A tyrosine, with its broad ring and polar tip, sits on a strand of the target, an HTH LytTR-type domain-containing protein from a Flavobacteriales bacterium. The binder is an antibody Fv. All structures and binding effects here are computed, not measured.

Target: MPEQANKLEQKPQAMRTDTNGGNKERILIKANYQLVPVNLDEILFIKALSDYVIIKTTTGKYITLSTMKDMVSSLPENVFVRSHRSFIVNLDKVSAVKGSTIEIRDSEMRFSVPIGRAYKKDFKASLNAA

Starting design: VH: EVQLVESGGGLVQPGGSLRLSCAASGFTSSDLNNHWVRQAPGKGLEWVAYIDDSEGLIYYADSVKGRFTISADTSKNTAYLQMNSLRAEDTAVYYCARARDHDGKDDYSLAYWGQGTLVTVSS VL: DIQMTQSPSSLSASVGDRVTITCRASQSIVNFLAWYQQKPGKAPKLLIYSASTLQSGVPSRFSGSRSGTDFTLTISSLQPEDFATYYCQQGVDFPWTFGQGTKVEIK

Here is the predicted structure of the unmutated complex.
Amino acid sequence: MPEQANKLEQKPQAMRTDTNGGNKERILIKANYQLVPVNLDEILFIKALSDYVIIKTTTGKYITLSTMKDMVSSLPENVFVRSHRSFIVNLDKVSAVKGSTIEIRDSEMRFSVPIGRAYKKDFKASLNAA
Amino acid sequence: EVQLVESGGGLVQPGGSLRLSCAASGFTSSDLNNHWVRQAPGKGLEWVAYIDDSEGLIYYADSVKGRFTISADTSKNTAYLQMNSLRAEDTAVYYCARARDHDGKDDYSLAYWGQGTLVTVSS
Amino acid sequence: DIQMTQSPSSLSASVGDRVTITCRASQSIVNFLAWYQQKPGKAPKLLIYSASTLQSGVPSRFSGSRSGTDFTLTISSLQPEDFATYYCQQGVDFPWTFGQGTKVEIK
């Protein structure tokens, strides 16, 4: 049963920090045999890579074993929206949408994330509701 | 039987243009996912560009951004690399490559390679 | 960019020797490392992916291992067909990057 328990423990889990000074939501991910809390407000986007996802943040990146389906279901749906088969975007970090490309700006850095054909309708609906 | 075949290499002067083609056959997926990797004479391997046409993903190495354009035509099972404003340092054998299929997802490990096509940029 | 530092740049060995090639990543790449073999005038051939998994059809004398950001390709008993250049490659972030290569020559 260790392999099944390890797979279940590797699934990302959202948690909310109880802070009086702000709403600091975090997700626990398993990386290098450690549970690492990642602040949701630092996440720029999430990208699929093989059986892993790369969580790109303002301070770096985290790589964890997860499906995109499991990752998106563990995140606030009104903030984190799947834009593409291989990408989840933090709507609070979007600086522009140009055609089928989402621009995310973090300080002087700029990232481009695609909008997939199958995701365009729902992404635009989520963007308008935000 | 899977196969990748490059074409379009040749001799060109600095500032010139060439278009490389990579014809794919024998793959079970109709998705066209292509990498370009180049190797200058006597040097190591350098990743150049990637396209996943079905998902709209395109990435370039910094050394070619703005000069090279990768594209695909799924009806011909062919990827292209349009190379403009060529420089002497672009001289290389250009390989097209595909990653392992990993449960219907692309992988980072390049399991399939063409034979390469030589691009020489010289006056 | 993630730099891949490969060593040695070349080595000479005899048939039957144990050969070890190392590759260091400039930051964590987990196990997203591949090893390739390339013979003169030929395309590279994938040997190992996920740091230690042999590609189909690769002889069992090839093995790969990882310790943190240090990766090792080992040929347990060198054969005549193994004289080639070997490259490591990270596949975590674009641009994907290769090591400089290790040329294995006959002694």
């Amino acid at each position: 049963m260790p392999e099944q328990a390890n797979k279940l423990e590797q699934k990302p889990q959202a948690m909310r920090t109880d802070t009086n000074g702000g709403n600091k939501e975090r997700i626990l991910i398993k990386a290098n045999y450690q549970l690492v809390p990642v602040n949701l407000d630092e996440i720029l986007f999430i990208k699929a890579l093989s059986d892993y996802v790369i969580i790109k943040t303002t301070t770096g990146k985290y790589i964890t074993l997860s499906t995109m389906k499991d990752m998106v279901s563990s995140l606030p749906e009104n903030v984190f929206v799947r834009s593409h088969r291989s990408f989840i975007v933090n709507l609070d970090k979007v600086s522009a949408v140009k055609g089928s490309t989402i621009e995310i700006r973090d300080s002087e850095m700029r990232f481009s994330v695609p909008i997939g054909r199958a995701y365009k309708k729902d992404f635009k609906a989520s963007l308008n509701a935000a | 039987e899977v196969q990748l075949v490059e074409s379009g290499g040749g001799l060109v002067q600095p500032g010139g243009s060439l278009r490389l083609s990579c014809a794919a056959s024998g793959f079970t997926s109709s998705d066209l996912n292509n990498h370009w990797v180049r190797q200058a004479p006597g040097k190591g391997l350098e990743w150049v560009a990637y396209i996943d046409d079905s998902e709209g993903l395109i990435y370039y190495a910094d050394s070619v951004k703005g000069r090279f354009t990768i594209s695909a035509d799924t009806s011909k099972n062919t990827a292209y690399l349009q190379m403009n404003s060529l420089r002497a340092e672009d001289t290389a054998v250009y390989y097209c490559a595909r990653a392992r299929d990993h449960d219907g997802k692309d992988d980072y490990s390049l399991a399939y390679w063409g034979q390469g096509t030589l691009v020489t940029v010289s006056s | 960019d993630i730099q891949m530092t490969q060593s040695p740049s070349s080595l000479s060995a005899s048939v039957g020797d144990r050969v070890t090639i190392t590759c260091r990543a400039s930051q964590s790449i987990v196990n997203f490392l591949a090893w390739y073999q390339q013979k003169p005038g030929k395309a590279p051939k994938l040997l190992i992916y996920s740091a230690s998994t042999l590609q189909s059809g690769v002889p069992s004398r090839f093995s790969g291992s990882r310790s943190g950001t240090d990766f090792t390709l080992t040929i347990s008993s060198l054969q005549p067909e193994d004289f080639a250049t070997y490259y490591c490659q990270q596949g975590v972030d674009f641009p994907w990057t290769f090591g400089q290569g290790t040329k294995v020559e006959i002694k």

Binder residues are marked HC (heavy chain) or LC (light chain) and numbered sequentially along each chain; unmarked residues are the target's. Each variant is compared with the working design, the best so far. The starting design cannot be placed reliably on the target.

## Two light-chain phenylalanines

What happens with LC F32Q in CDR-L1 and LC F94R in CDR-L3?

Result: Predicted affinity falls, and the starting design stays. Two rings give way to polar side chains, but with neither design reliably placed, contacts cannot explain the decline.

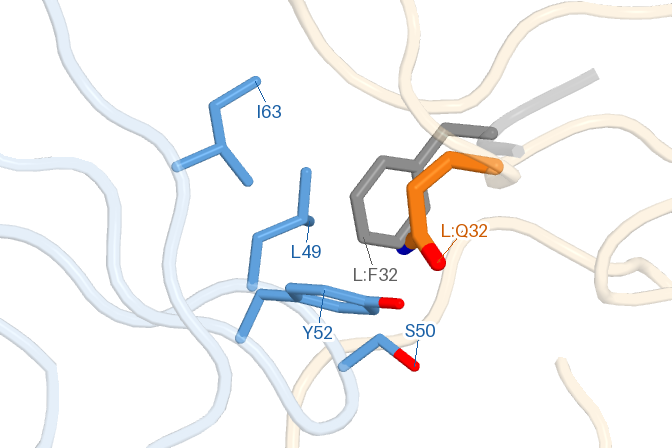
LC F32Q near target L49, S50, Y52 and I63, with the old side chain gray, the new one orange and target residues blue. Throughout, dashed lines are the polar contacts of just the one model drawn; only those that persist from model to model count as bonds in the text.

## A longer acid

How does HC D53E fare in CDR-H2?

Result: It is predicted to stabilize the complex and is kept. A credible pose emerges, yet HC E53 makes no lasting contact with the target, so the effect may be indirect.

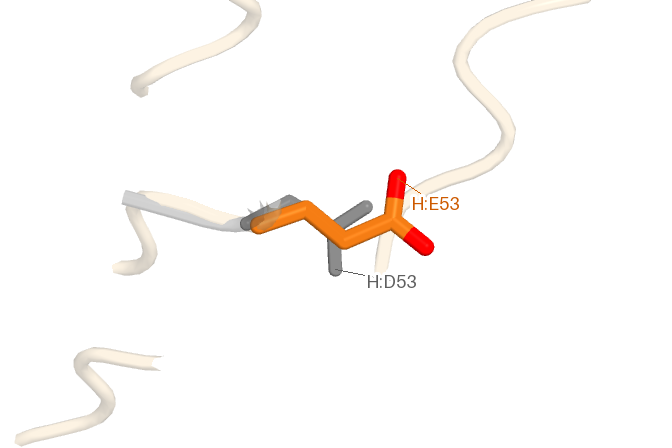
HC D53E, with no target residue near enough to draw.

## An acid and an alanine

What comes of LC N31D in CDR-L1 with LC F94A in CDR-L3?

Result: Predicted affinity rises sharply, and both mutations carry forward. LC 31 has no persistent contact before or after, and LC 94 gives up a faint one with K47.

Elsewhere, LC V92 now rests against I63 and LC D93 against I54, while HC L57 leaves H84 and LC Q27 loses its hydrogen bond to K61. The binder may have reseated itself, though neither mutation can be credited alone.

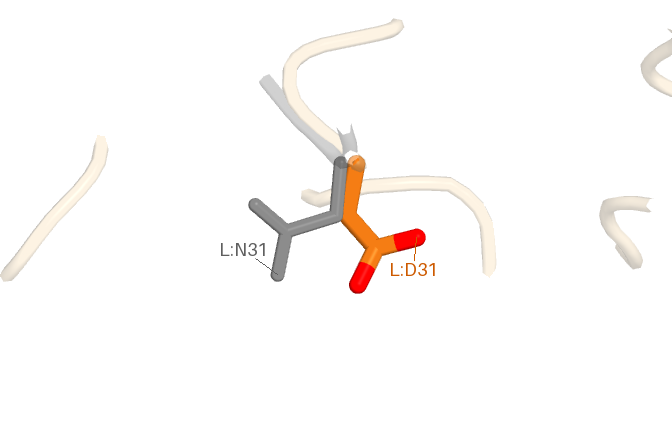
LC N31D, with no target residue within drawing range.

## Removing a hydroxyl

What does HC Y108F do in CDR-H3?

Result: The variant is about level by the score and is not adopted. The tyrosine only grazes K47 and L49, and phenylalanine holds no contact, so the hydroxyl seems to add little at this stage.

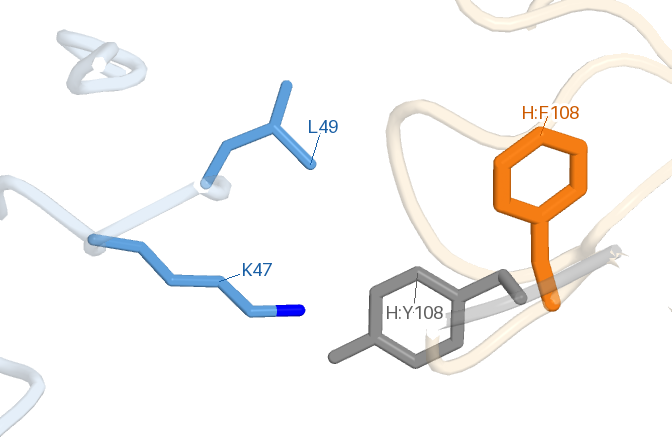
HC Y108F beside target K47 and L49.

## Two larger side chains

How do LC V30F in CDR-L1 and LC D93E in CDR-L3 fare together?

Result: The pair is superior by the score and joins the working design. LC F30 meets Y52 and I63 as valine did, offering a broader nonpolar face. LC D93 had salt bridges to K47, K56 and K61 and lay against I54, whereas the glutamate only brushes K56 and K61.

In CDR-H3, HC H102 gains contact with S50, HC K105 with D51, and HC D106 forms a backbone hydrogen bond with S50. These may offset the lost bridges, but the mutations' separate effects are unknown.

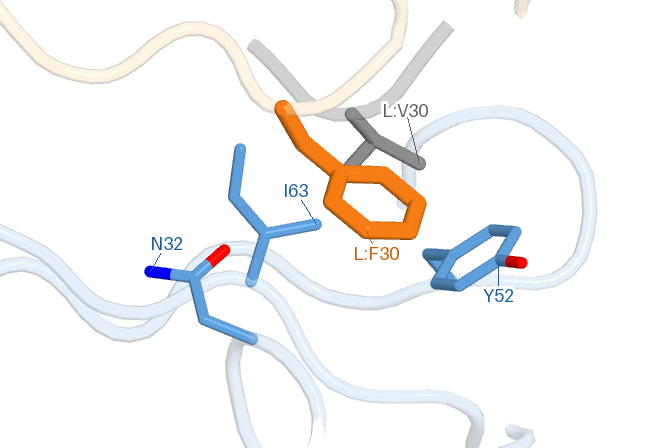
LC V30F with target N32, Y52 and I63.

## A branched side chain in CDR-H3

What follows from HC Y108I?

Result: Predicted affinity drops steeply, and the mutation is rejected. In the current design, HC Y108 hydrogen-bonds to K47 and lies against L49; with isoleucine, the pose becomes uncertain. Since phenylalanine was tolerated earlier, the flat ring probably matters more than the hydroxyl.

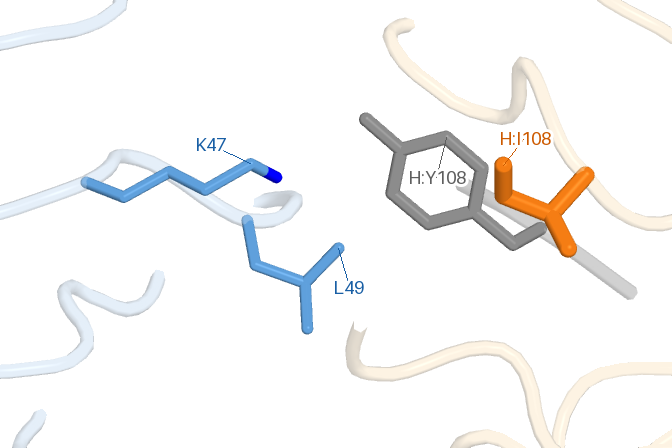
HC Y108I next to target K47 and L49.

## Neighbours in CDR-L3

What is the effect of LC V92I with LC E93K?

Result: They are predicted to destabilize the complex greatly and are dropped. LC V92 nestles against L49, K61 and I63, and LC E93 lightly contacts K56 and K61. The variant has no dependable placement. Isoleucine may crowd the site, or the new lysine may repel the target's lysines.

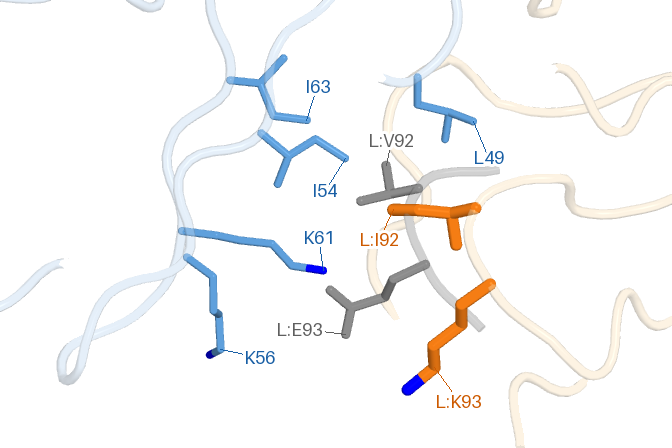
LC V92I and LC E93K among target L49, I54, K56, K61 and I63.

## Adding a hydroxyl

How does CDR-L1 respond to LC F32Y?

Result: The variant is far inferior by the score and is set aside. LC F32 sits against L49, S50 and Y52, while tyrosine leaves the pose unresolved. The hydroxyl may lack room or a hydrogen-bond partner.

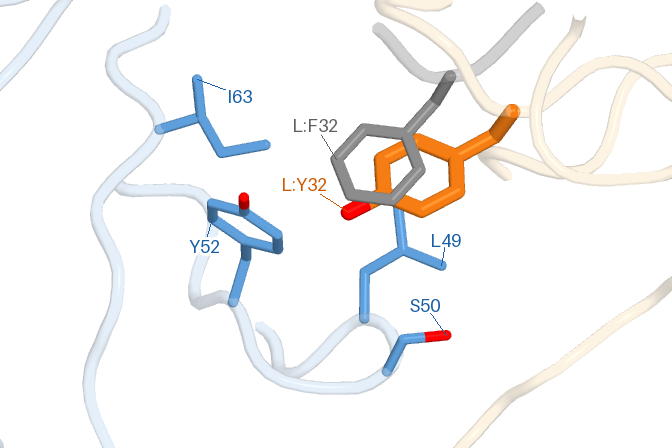
LC F32Y facing target L49, S50, Y52 and I63.

## Glycine to proline

What does LC G91P bring to CDR-L3?

Result: Predicted affinity rises, and proline is retained. Both residues merely skim L49, and LC V92 loses contact with I63, so contacts do not explain the gain. Proline restricts the backbone and may steady the loop.

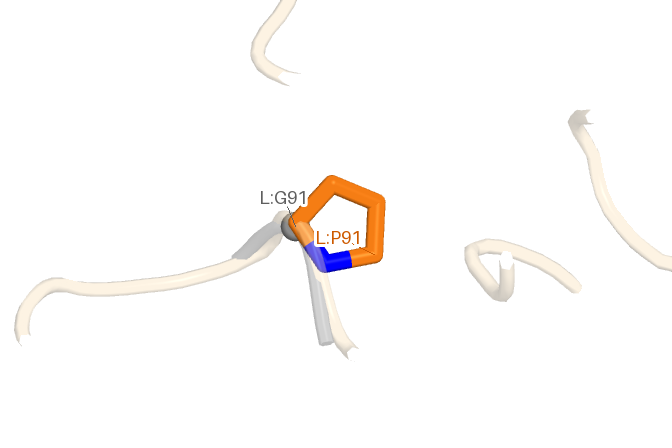
LC G91P, with no target residue close enough to show.

## Two serines

What happens in CDR-H3 with HC H102S and HC D103S?

Result: A large fall in predicted affinity rules the pair out. HC H102 leans on S50, HC D103 has no regular partner, and the variant cannot be reliably positioned. Losing the histidine's contact or altering the loop's shape could be responsible.

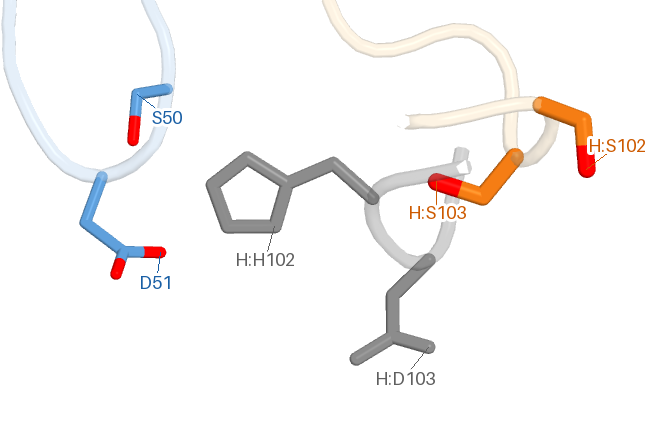
HC H102S and HC D103S near target S50 and D51, overlaid on the earlier design's pose.

## A shorter acid and a larger ring

How does HC E55D in CDR-H2 combine with LC F32W in CDR-L1?

Result: The combination is far inferior by the score and is discarded. HC E55 lies along H84 and R85, with a backbone hydrogen bond to the former and a salt bridge to the latter. LC F32 fits against L49, S50, Y52 and now I63.

No trustworthy pose remains. Aspartate may fall short of R85, tryptophan may be too bulky, or both.

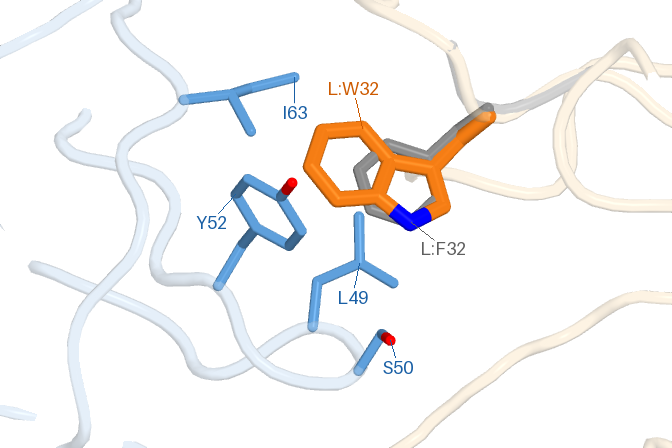
LC F32W with target L49, S50, Y52 and I63, overlaid on the earlier design's pose.

## Tyrosine in a new background

With LC P91 in place, what does LC F32Y do?

Result: It is again predicted to destabilize the complex severely, so phenylalanine stays. The fit against L49, S50, Y52 and I63 gives way to an uncertain pose, reinforcing the inference that this spot suits an unsubstituted ring.

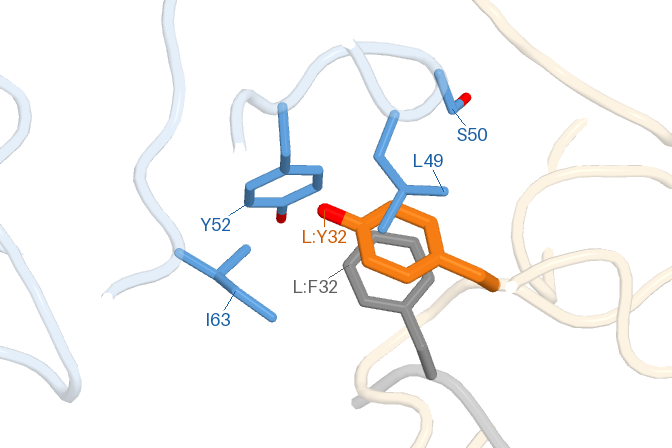
LC F32Y beside target L49, S50, Y52 and I63.

## Acid to leucine

How does HC E55L fare in CDR-H2?

Result: Predicted affinity plunges, and glutamate remains. The pose that held it against H84 and R85 is no longer dependable. Leucine offers similar bulk but no salt bridge, suggesting that charge matters here.

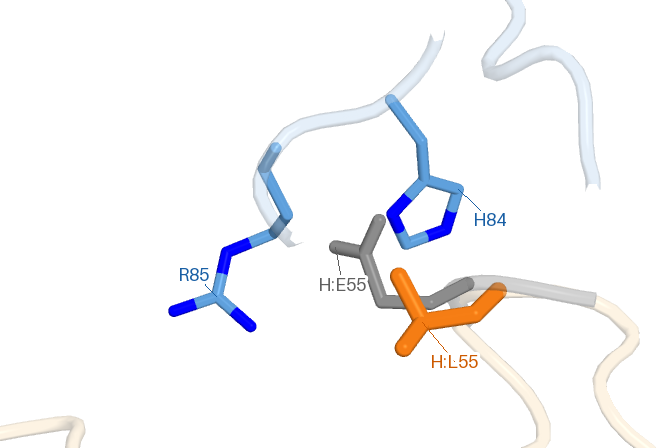
HC E55L near target H84 and R85, overlaid on the earlier design's pose.

## A polar ring

What changes with LC F30H in CDR-L1?

Result: Predicted affinity is essentially unchanged, and the working design stands. Histidine contacts Y52 and I63 just as phenylalanine does, so this position appears to tolerate some polarity.

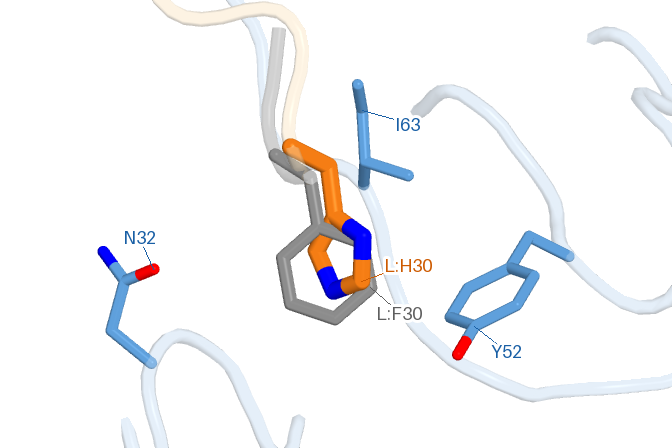
LC F30H with target N32, Y52 and I63.

## Two heavy-chain loops

What comes of HC L57I in CDR-H2 with HC G104D in CDR-H3?

Result: The variant is much inferior by the score and is not kept. HC L57 rests on F87 and P114, and HC G104 makes a backbone hydrogen bond with R85. Afterward the placement is unclear. Altered branching could spoil the nonpolar fit, or replacing glycine could strain the loop.

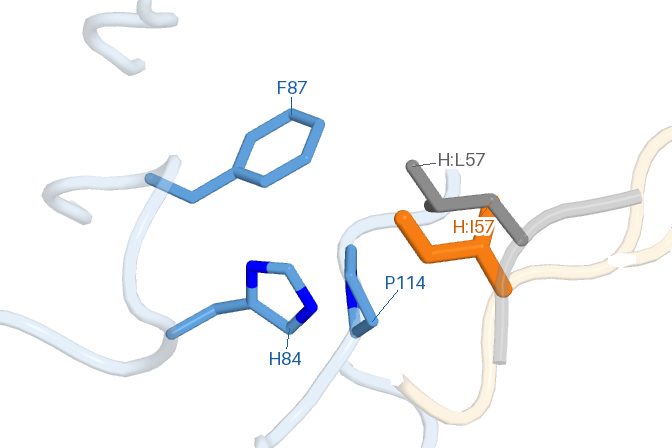
HC L57I near target H84, F87 and P114.

## Acid to tryptophan

What does HC D106W do in CDR-H3?

Result: It is predicted to destabilize the complex strongly and is rejected. HC D106 forms salt bridges with K47 and R85, a hydrogen bond with S86 and a backbone-to-backbone bond with S50. Tryptophan yields no convincing pose, probably because a bulky neutral ring cannot serve this charged site.

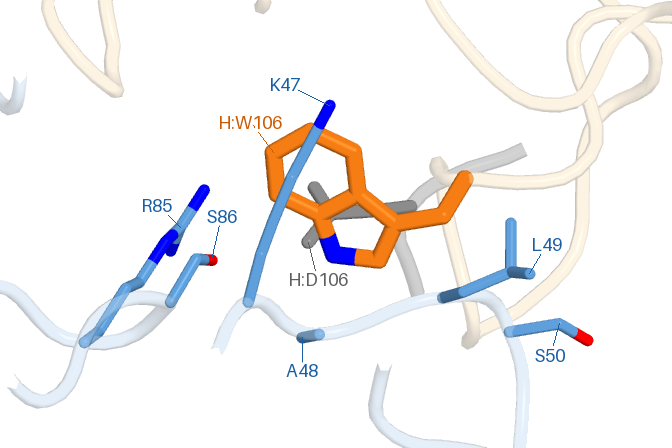
HC D106W amid target K47, A48, L49, S50, R85 and S86.

## What the target favors

The best design overall carries HC D53E with LC V30F, LC N31D, LC G91P, LC D93E and LC F94A. It is far superior to the start by the score, and its interface is modelled with confidence.

Final design: VH: EVQLVESGGGLVQPGGSLRLSCAASGFTSSDLNNHWVRQAPGKGLEWVAYIDESEGLIYYADSVKGRFTISADTSKNTAYLQMNSLRAEDTAVYYCARARDHDGKDDYSLAYWGQGTLVTVSS VL: DIQMTQSPSSLSASVGDRVTITCRASQSIFDFLAWYQQKPGKAPKLLIYSASTLQSGVPSRFSGSRSGTDFTLTISSLQPEDFATYYCQQPVEAPWTFGQGTKVEIK

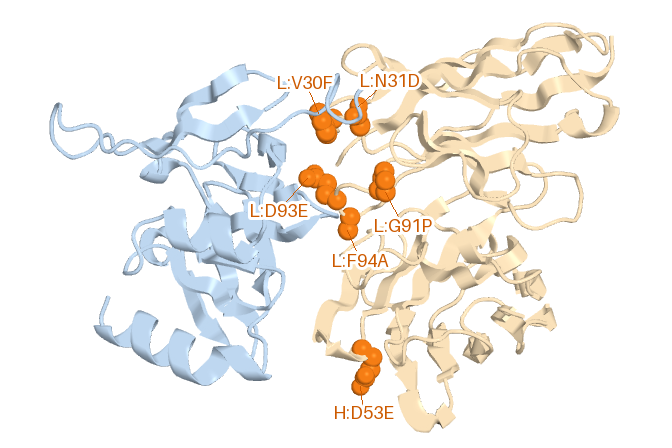
The final complex, with the target pale blue, the binder pale orange and side chains that differ from the start as orange spheres.

The predictions favor covering the L49, Y52 and I63 patch with phenylalanine at LC 32 and phenylalanine or histidine at LC 30. An aromatic ring at HC 108 and valine at LC 92 flank L49, while HC L57 covers F87 and P114.

Around these, they favor complementary charges: HC D106 for K47 and R85, HC E55 for R85, HC K105 for D51 and LC E93 for K56. Proline is preferred to glycine at LC 91.

They argue against tyrosine at LC 32, isoleucine at HC 108, leucine at HC 55 and tryptophan at HC 106. Mutations tested only in unfavorable pairs, including those at HC H102 and HC G104, call for caution, though their individual costs remain unknown.